Fitting a nanobody to a DUF721 domain-containing protein

A polar surface is a difficult thing to bind, because every group a binder covers must give up water and needs a partner in return. The site on this DUF721 domain-containing protein from Burkholderiales posed that problem, with helices and loops that mixed arginine, histidine, glutamine and aspartate with only a little exposed hydrocarbon.

Target sequence: MSPARSLSRTYSLEQAAGEAPALAALMDRARRSRHLLEQVLHRIPPGLRPQVQAGPLDDTQWCLLVSNPSAATKLRHLTPLLLQDLSQLDAQVTGIRIKIQSGGR

Starting nanobody: QVQLVESGGGLVQAGGTLKLSCAASGSISSFKSMAWYRQAPGKQRELVASILSDGYEFYADSVKGRFTISKDNAENTLYLRMNSLKPEDTAVYYCKATRRIGRGLVNYWGQGTQVTVSS

Folding the sequences together gives this model.
Amino acid sequence: MSPARSLSRTYSLEQAAGEAPALAALMDRARRSRHLLEQVLHRIPPGLRPQVQAGPLDDTQWCLLVSNPSAATKLRHLTPLLLQDLSQLDAQVTGIRIKIQSGGR
Amino acid sequence: QVQLVESGGGLVQAGGTLKLSCAASGSISSFKSMAWYRQAPGKQRELVASILSDGYEFYADSVKGRFTISKDNAENTLYLRMNSLKPEDTAVYYCKATRRIGRGLVNYWGQGTQVTVSS
């Protein structure tokens, strides 16, 4: 089922203005999520790192995306150490959620 | 070793404004994060605001919209601008900085500066 008419980039000035704050907030959360991963990347074994991507950050709940169930299991065991570092950085992350997202590679 | 020295505290009436400074003895561009904490009499020390190395800012709910954290890498100084001060903001305010050394994180704390807000 193809999307309706297209991914047209034609917007009215009012539509573009109304969507800009929401898009800016989404991009800010995405940038923050990537930065958080960079801060704790040293805790993740090098072989696992290519399988881990920064995911959504919603308030204090941070999502990390992994490519397969084995990576999810390995990363889950590291979660307490990641949270300890994030607490020391005052990043206000109190939970990490891991989701499997195939094809992200 | 990094030393942090807070200044700018004092007595102010409710509704007033203060700007706290935290001067670091070394380059603050190397810190992963910096923060302001406060401790009121009989209470535990609590986070007020923090700023990560990418500039992302966090604020406690009780100060959102009233306080602004910022830093100046050239002056090696962290700031907290406090507007619309309330008596419940009365506390000793502490500067905290966090740096990665090896595989670990090390915290540095200042000595604190007193803020007193009268009604």

Numbering runs sequentially along each chain and follows no antibody scheme. All structures and all gains or losses in binding were computed, and none was checked by experiment. In each trial, a script made swaps in the template, the best design up to that point. Swapped residues always belong to the nanobody.

Trial 1. Valine in place of Leu52 and aspartate in place of Tyr56 came out far behind in the prediction. Both positions lay in CDR2, where the leucine had rested against target His35 and the tyrosine against target Arg32. Aspartate can pair with arginine, but both swaps removed packing surface, which may have mattered more. The variant had no reliable pose in which to check this.

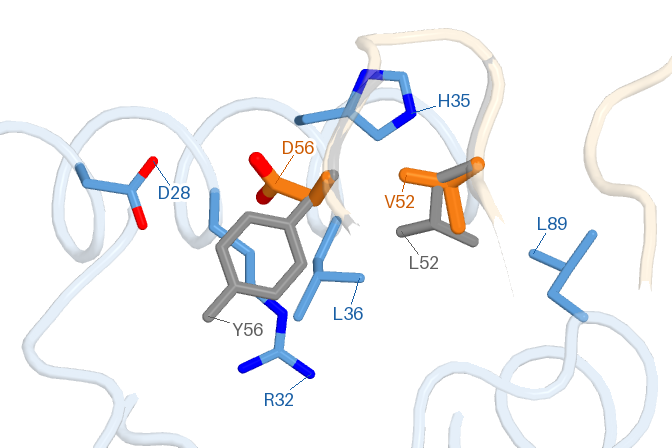
Valine for Leu52 and aspartate for Tyr56, overlaid on the earlier pose near target Arg32 and His35, with old side chains gray, new ones orange and target residues blue. In every panel, a dashed line is a polar contact in that particular model; a bond that most other predictions lack is treated as absent in the text.

Trial 2. With serine in place of Arg100 and leucine in place of Asn107, both in CDR3, the design badly underperformed in silico. The long arginine had reached target His42, while the asparagine had only grazed target Gln88. Serine was probably too short to do the same job, but the variant could not be placed with confidence, and either swap could have been responsible.

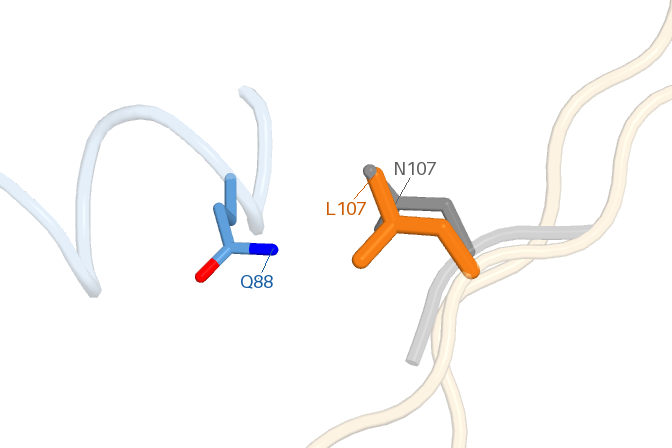
Leucine for Asn107 near target Gln88, overlaid on the earlier pose.

Trial 3. Tryptophan in place of Ser33 and phenylalanine in place of Leu105 were strongly disfavored by the calculation. Ser33 in CDR1 had touched target Leu89 and hydrogen-bonded to its backbone, and Leu105 in CDR3 had nestled among target Asp85, Gln88 and Leu89. No dependable pose emerged. A serine that reaches a partner's backbone sits very close to it, so crowding by the new rings was a plausible cause.

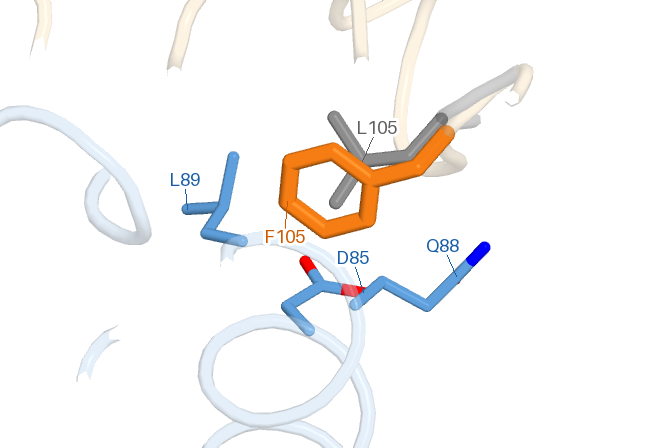
Phenylalanine for Leu105 near target Asp85, Gln88 and Leu89, overlaid on the earlier pose.

Trial 4. Phenylalanine in place of Tyr56, together with isoleucine in place of Leu105, ranked lower. The phenylalanine still lay against target Arg32 and also reached His35, but the isoleucine kept only target Gln88, losing Asp85 and Leu89. The nanobody's Lys96 and Thr98 lost their hydrogen bonds to the backbone of target Gln88, and its Arg103 lost a backbone bond to target Arg43. Isoleucine branches nearer the main chain than leucine and may have shifted CDR3, although its effect was not isolated.

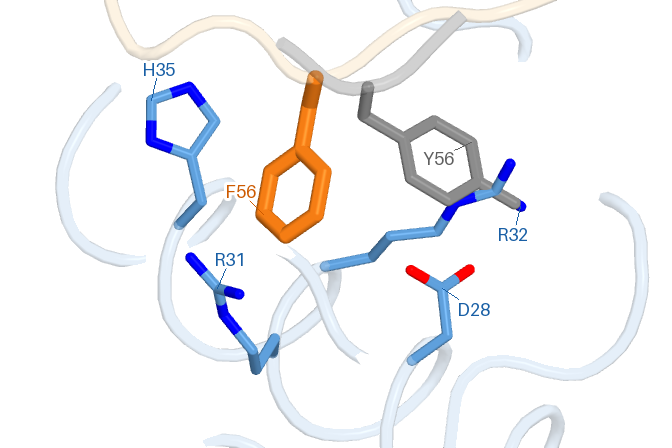
Phenylalanine for Tyr56 beside target Arg32 and His35.

Trial 5. Threonine in place of Ser53 and glutamine in place of Phe58 left the prediction about level, and neither was kept. Threonine, which also carries a hydroxyl, preserved the hydrogen bond to target His35. Further along CDR2, the phenylalanine had covered target Ala91 and Gln92. Glutamine let go of Ala91 but stayed against Gln92 and hydrogen-bonded to it, apparently an even trade.

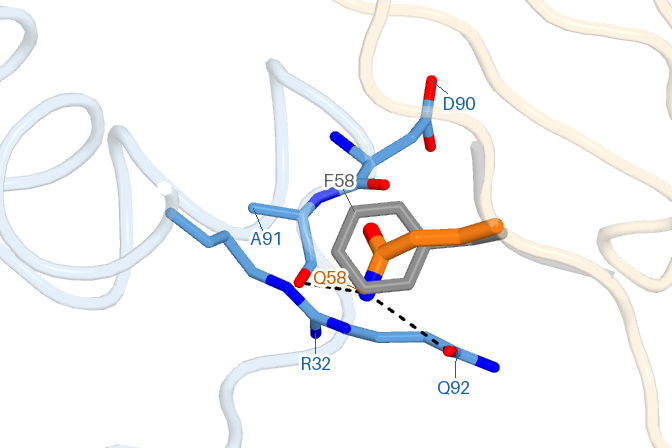
Glutamine for Phe58 beside target Ala91 and Gln92.

Trial 6. Tryptophan in place of Tyr56 and phenylalanine in place of Lys96 were expected to hurt greatly. Lys96 in CDR3 had formed a salt bridge with target Asp90 and a hydrogen bond to the backbone of target Gln88. Phenylalanine could supply neither, and covering a carboxylate without a partner is usually costly. The model found no convincing pose, so a poor fit of tryptophan against target Arg32 also remained possible.

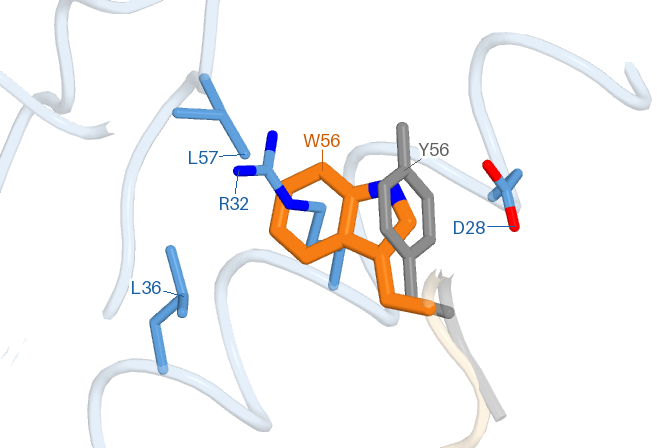
Tryptophan for Tyr56 near target Arg32 and Leu36, overlaid on the earlier pose.

Trial 7. Lysine in place of Phe58 and leucine in place of Arg103 came out ahead in the prediction, and this design became the template. Lys58 stayed against target Gln92 and, in this model, reached target Asp59 with a salt bridge and a hydrogen bond to its backbone. Arg103 in CDR3 had hydrogen-bonded to target His42 and Arg43, but had also held its positive charge close to that of Arg43. Leucine merely brushed both. Relief of that repulsion, the new charge pair, or both could explain the gain.

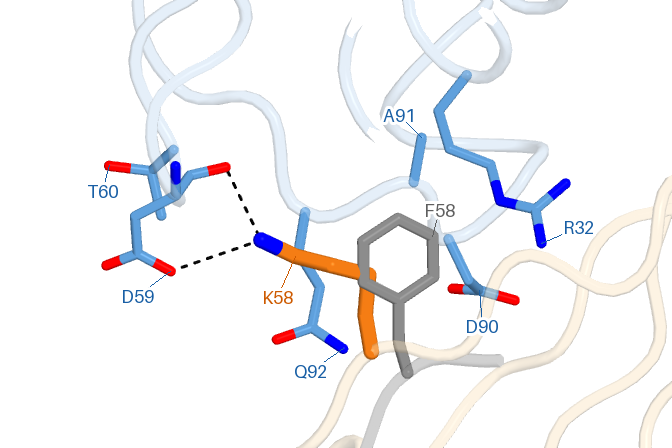
Lysine for Phe58 among target Asp59, Ala91 and Gln92.

Trial 8. Arginine in place of Lys32 and serine in place of Asn107 outperformed the template in silico, and both swaps were carried forward. In the template, Lys32 of CDR1 had leaned on target Leu89. The arginine instead lay along target Gln39 and hydrogen-bonded to its backbone. Ser107 turned a glancing contact with target Gln88 into a hydrogen bond. Together these polar contacts seemed to outweigh the loss of packing between nanobody Leu52 and target His35.

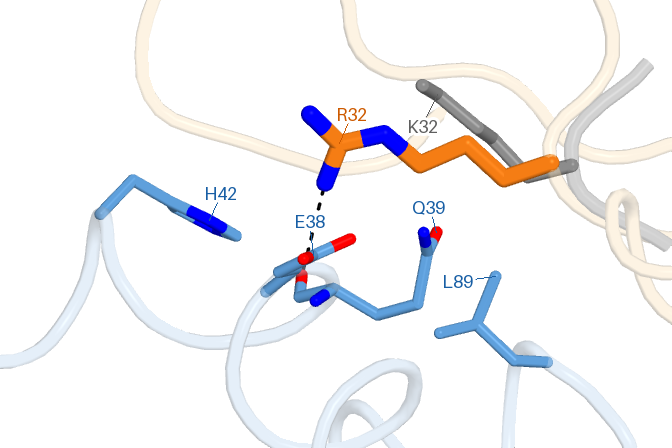
Arginine for Lys32 near target Gln39 and Leu89.

Trial 9. Leucine in place of Phe31 and asparagine in place of Lys58 ranked about the same as the template, which was retained. Position 31 in CDR1 made no lasting target contact with either side chain. In this template's model, Lys58 only rested on target Gln92, which cast doubt on its earlier salt bridge. Asparagine kept that packing and bonded to the backbone of target Asp90. Elsewhere, nanobody Ser53 and Arg100 gained hydrogen bonds to target Gln39 and His42, respectively, while nanobody Arg32 lost hold of Gln39, so the changes may have cancelled.

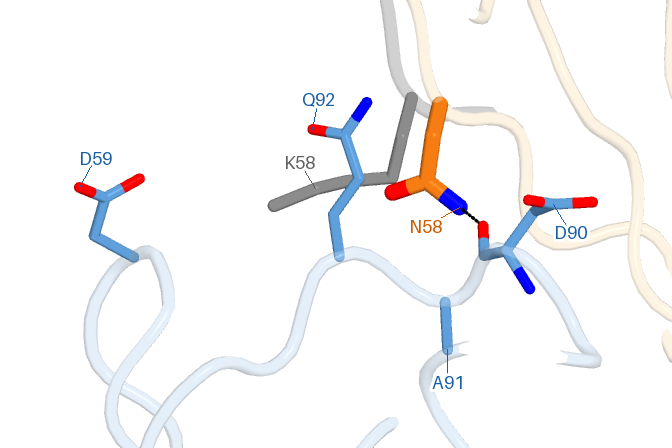
Asparagine for Lys58 beside target Asp90 and Gln92.

Trial 10. Arginine in place of Lys58 and tyrosine in place of Lys96 ranked far lower, with no trustworthy pose. The first swap preserved the charge beside target Gln92, whereas the second removed the salt bridge to target Asp90. As in trial 6, an aromatic ring had replaced Lys96, which made that position the likelier cause, though it had again changed alongside another.

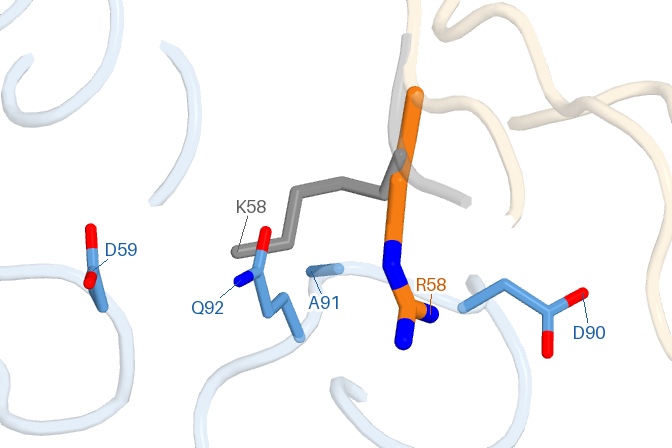
Arginine for Lys58 near target Asp59 and Gln92.

Trial 11. Asparagine in place of Leu103 and glutamine in place of Val106 made little difference to the calculation and were not adopted. In the current template, position 103 hydrogen-bonded to target Arg43 through its own backbone, and asparagine did likewise. Position 106 only skimmed target Gln88 before and after. Neither CDR3 side chain appeared to do much at the interface, which would explain why polar ones served equally well.

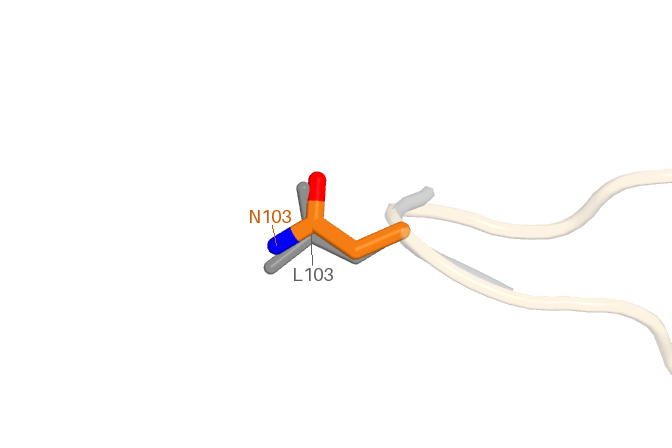
Asparagine for Leu103, with no target residue near enough to be drawn.

Trial 12. Alanine in place of Ser33 and arginine in place of Tyr59 fell far behind in the prediction. Alanine still touched target Leu89 but had no hydroxyl to bond with its backbone. Tyr59 in CDR2 had been at the fringe of target Gln92, and arginine made no steady contact. Nanobody Leu52 also moved from target Ala91 to His35. The missing hydrogen bond was the most visible cost, though the tyrosine may also have supported the nanobody's own fold.

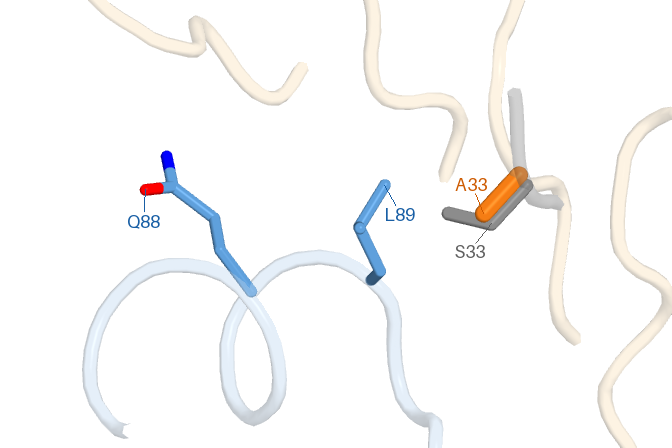
Alanine for Ser33 beside target Gln88 and Leu89.

Trial 13. Glutamine in place of Lys58 and asparagine in place of Arg100 underperformed in silico. Gln58 exchanged packing on target Gln92 for hydrogen bonds to target Arg32 and the backbone of Asp90, while Asn100 no longer reached target His42. Nanobody Ser33 gained a bond to Asp90, but Ser50 lost its own. Nanobody Leu52 also left target Ala91, and nanobody Arg32 shifted its packing from target Gln39 to Leu89. The new hydrogen bonds apparently did not repay the contacts surrendered.

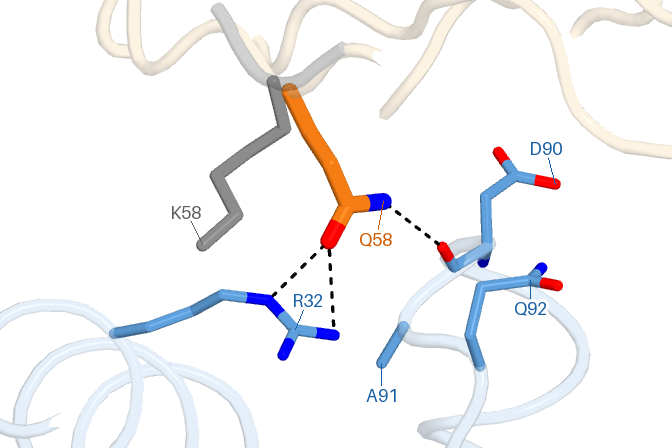
Glutamine for Lys58 near target Arg32, Asp90 and Gln92, with the old binder overlaid on the new pose.

Trial 14. Tyrosine in place of Arg32 and glutamine in place of Ser50 were heavily disfavored by the calculation. The arginine had held target Gln39, and Ser50 in CDR2 had sat against target Asp90, bonded to its backbone. Glutamine can make hydrogen bonds too, but may have been too long for that gap. Without a credible pose, the contacts could not settle the cause.

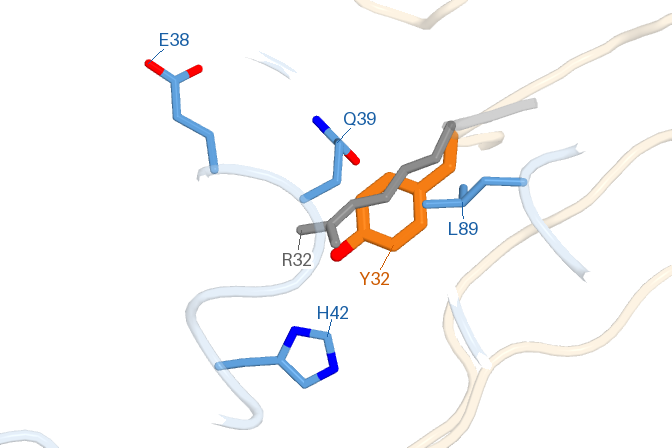
Tyrosine for nanobody Arg32 near target Gln39, His42 and Leu89.

Trial 15. With isoleucine in place of Ser33 and lysine in place of Ser50, the design ranked far lower. The serines had bonded to the target backbone at Leu89 and Asp90, respectively, and both swaps replaced a small hydroxyl side chain with something bulkier. The variant's placement was uncertain, but lack of room may have overridden any attraction between the lysine and Asp90.

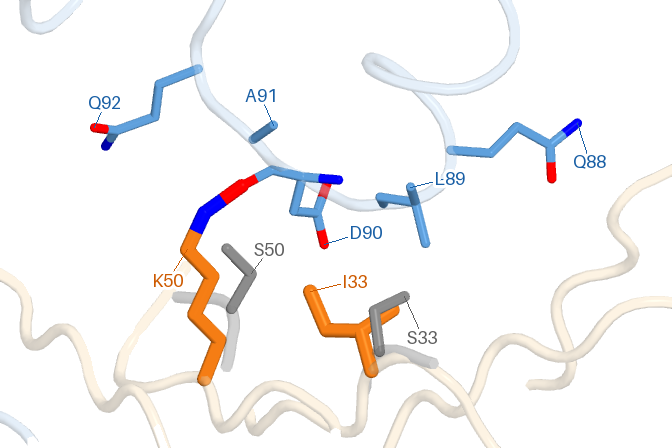
Lysine for Ser50 and isoleucine for Ser33 around target Leu89 and Asp90.

Trial 16. Lysine in place of Arg32 and proline in place of Gly104 roughly tied with the template in the prediction, so the template stood. Lysine lay against target Gln39 and Leu89 and bonded to Gln39 through its own backbone. Proline, like glycine, scarcely met target Arg43. Nearby in CDR3, the backbone bond of Leu103 moved from target Arg43 to His42, and Arg100 gained bonds to target Gln39 and His42. The loop seemed to have found an equivalent arrangement.

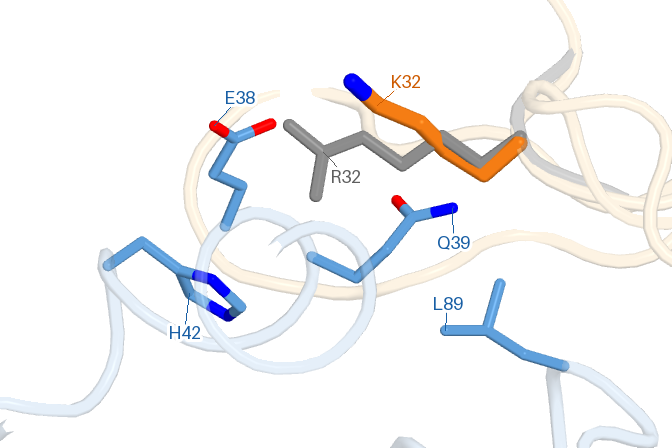
Lysine for nanobody Arg32 near target Gln39 and Leu89.

Trial 17. Tryptophan in place of Ser33 and tyrosine in place of Arg100 were expected to hurt severely. The serine's bond to the backbone of target Leu89 and the arginine's contact with target His42 were both at stake, and no well-defined complex resulted. The outcome echoed trial 3 and again suggested that position 33 had no room for tryptophan, although the tyrosine could have contributed.

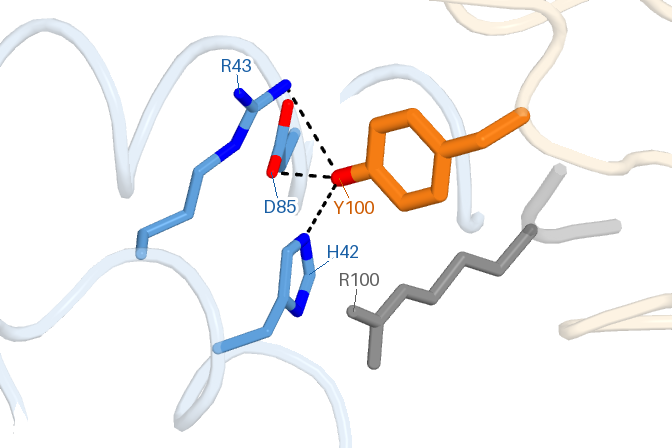
Tyrosine for Arg100 near target His42, Arg43 and Asp85.

Trial 18. Asparagine in place of Asp54 and proline in place of Ile101 finished far behind in silico. Position 54 in CDR2 stayed against target His35, and position 101 in CDR3 had no steady contact either way. Nanobody Arg32 lost its bond to target Gln39 and picked up Leu89, nanobody Ser53 gained a bond to Gln39, and nanobody Leu52 moved from target Ala91 to His35. These shifts did not explain so large a drop. Proline may have strained the loop, or the lost negative charge may have mattered near the target's arginines.

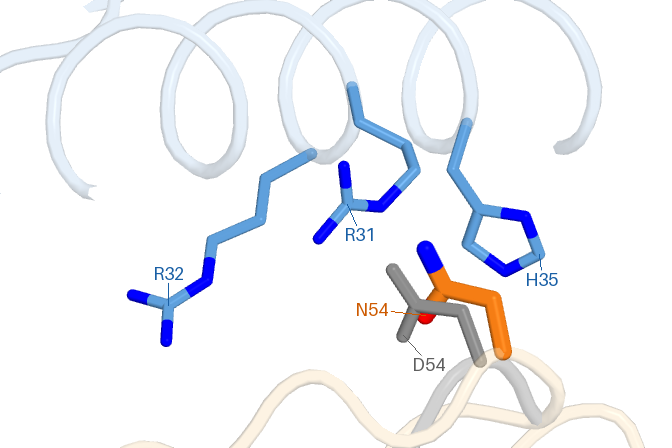
Asparagine for Asp54 near target Arg31, Arg32 and His35.

The best design overall was the template from trial 8, with arginine in place of Lys32, lysine in place of Phe58, leucine in place of Arg103 and serine in place of Asn107. It ranked far higher than the starting nanobody, and its interface was predicted with moderate confidence.

Final nanobody: QVQLVESGGGLVQAGGTLKLSCAASGSISSFRSMAWYRQAPGKQRELVASILSDGYEKYADSVKGRFTISKDNAENTLYLRMNSLKPEDTAVYYCKATRRIGLGLVSYWGQGTQVTVSS

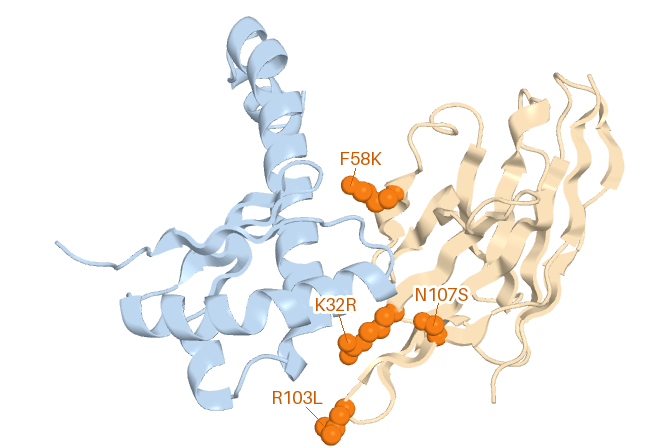
The whole final complex, with the target pale blue, the nanobody pale orange and side chains that differ from the start as orange spheres.

The predictions favored a binder that fitted closely around the target stretch from Gln88 to Asp90. That meant small hydroxyl side chains at nanobody positions 33 and 50 to meet the target backbone, lysine at 96 to pair with Asp90, and leucine at 105 to cover Leu89 and its neighbors. The nanobody's Tyr37 and Thr98 also hydrogen-bonded to this stretch but were never varied. Along the target helix from Arg32 to Arg43, the favored designs kept long, positive side chains at nanobody positions 32 and 100, a hydroxyl at 53, aspartate at 54, tyrosine at 56 and an uncharged residue at 103. Serine at 107 offered a further bond to target Gln88, and position 58 accepted several side chains.

The calculation disfavored designs with bulk at 33 or 50, alanine at 33, an aromatic ring at 96, a shortened side chain at 100, proline at 101, or reduced packing at 52, 56 and 105. Because swaps always came in pairs, each of these preferences remained an inference. Taken together, they favored preserving the snug polar contacts around target Asp90 and adjusting charge and hydrogen bonding at the edges of the site.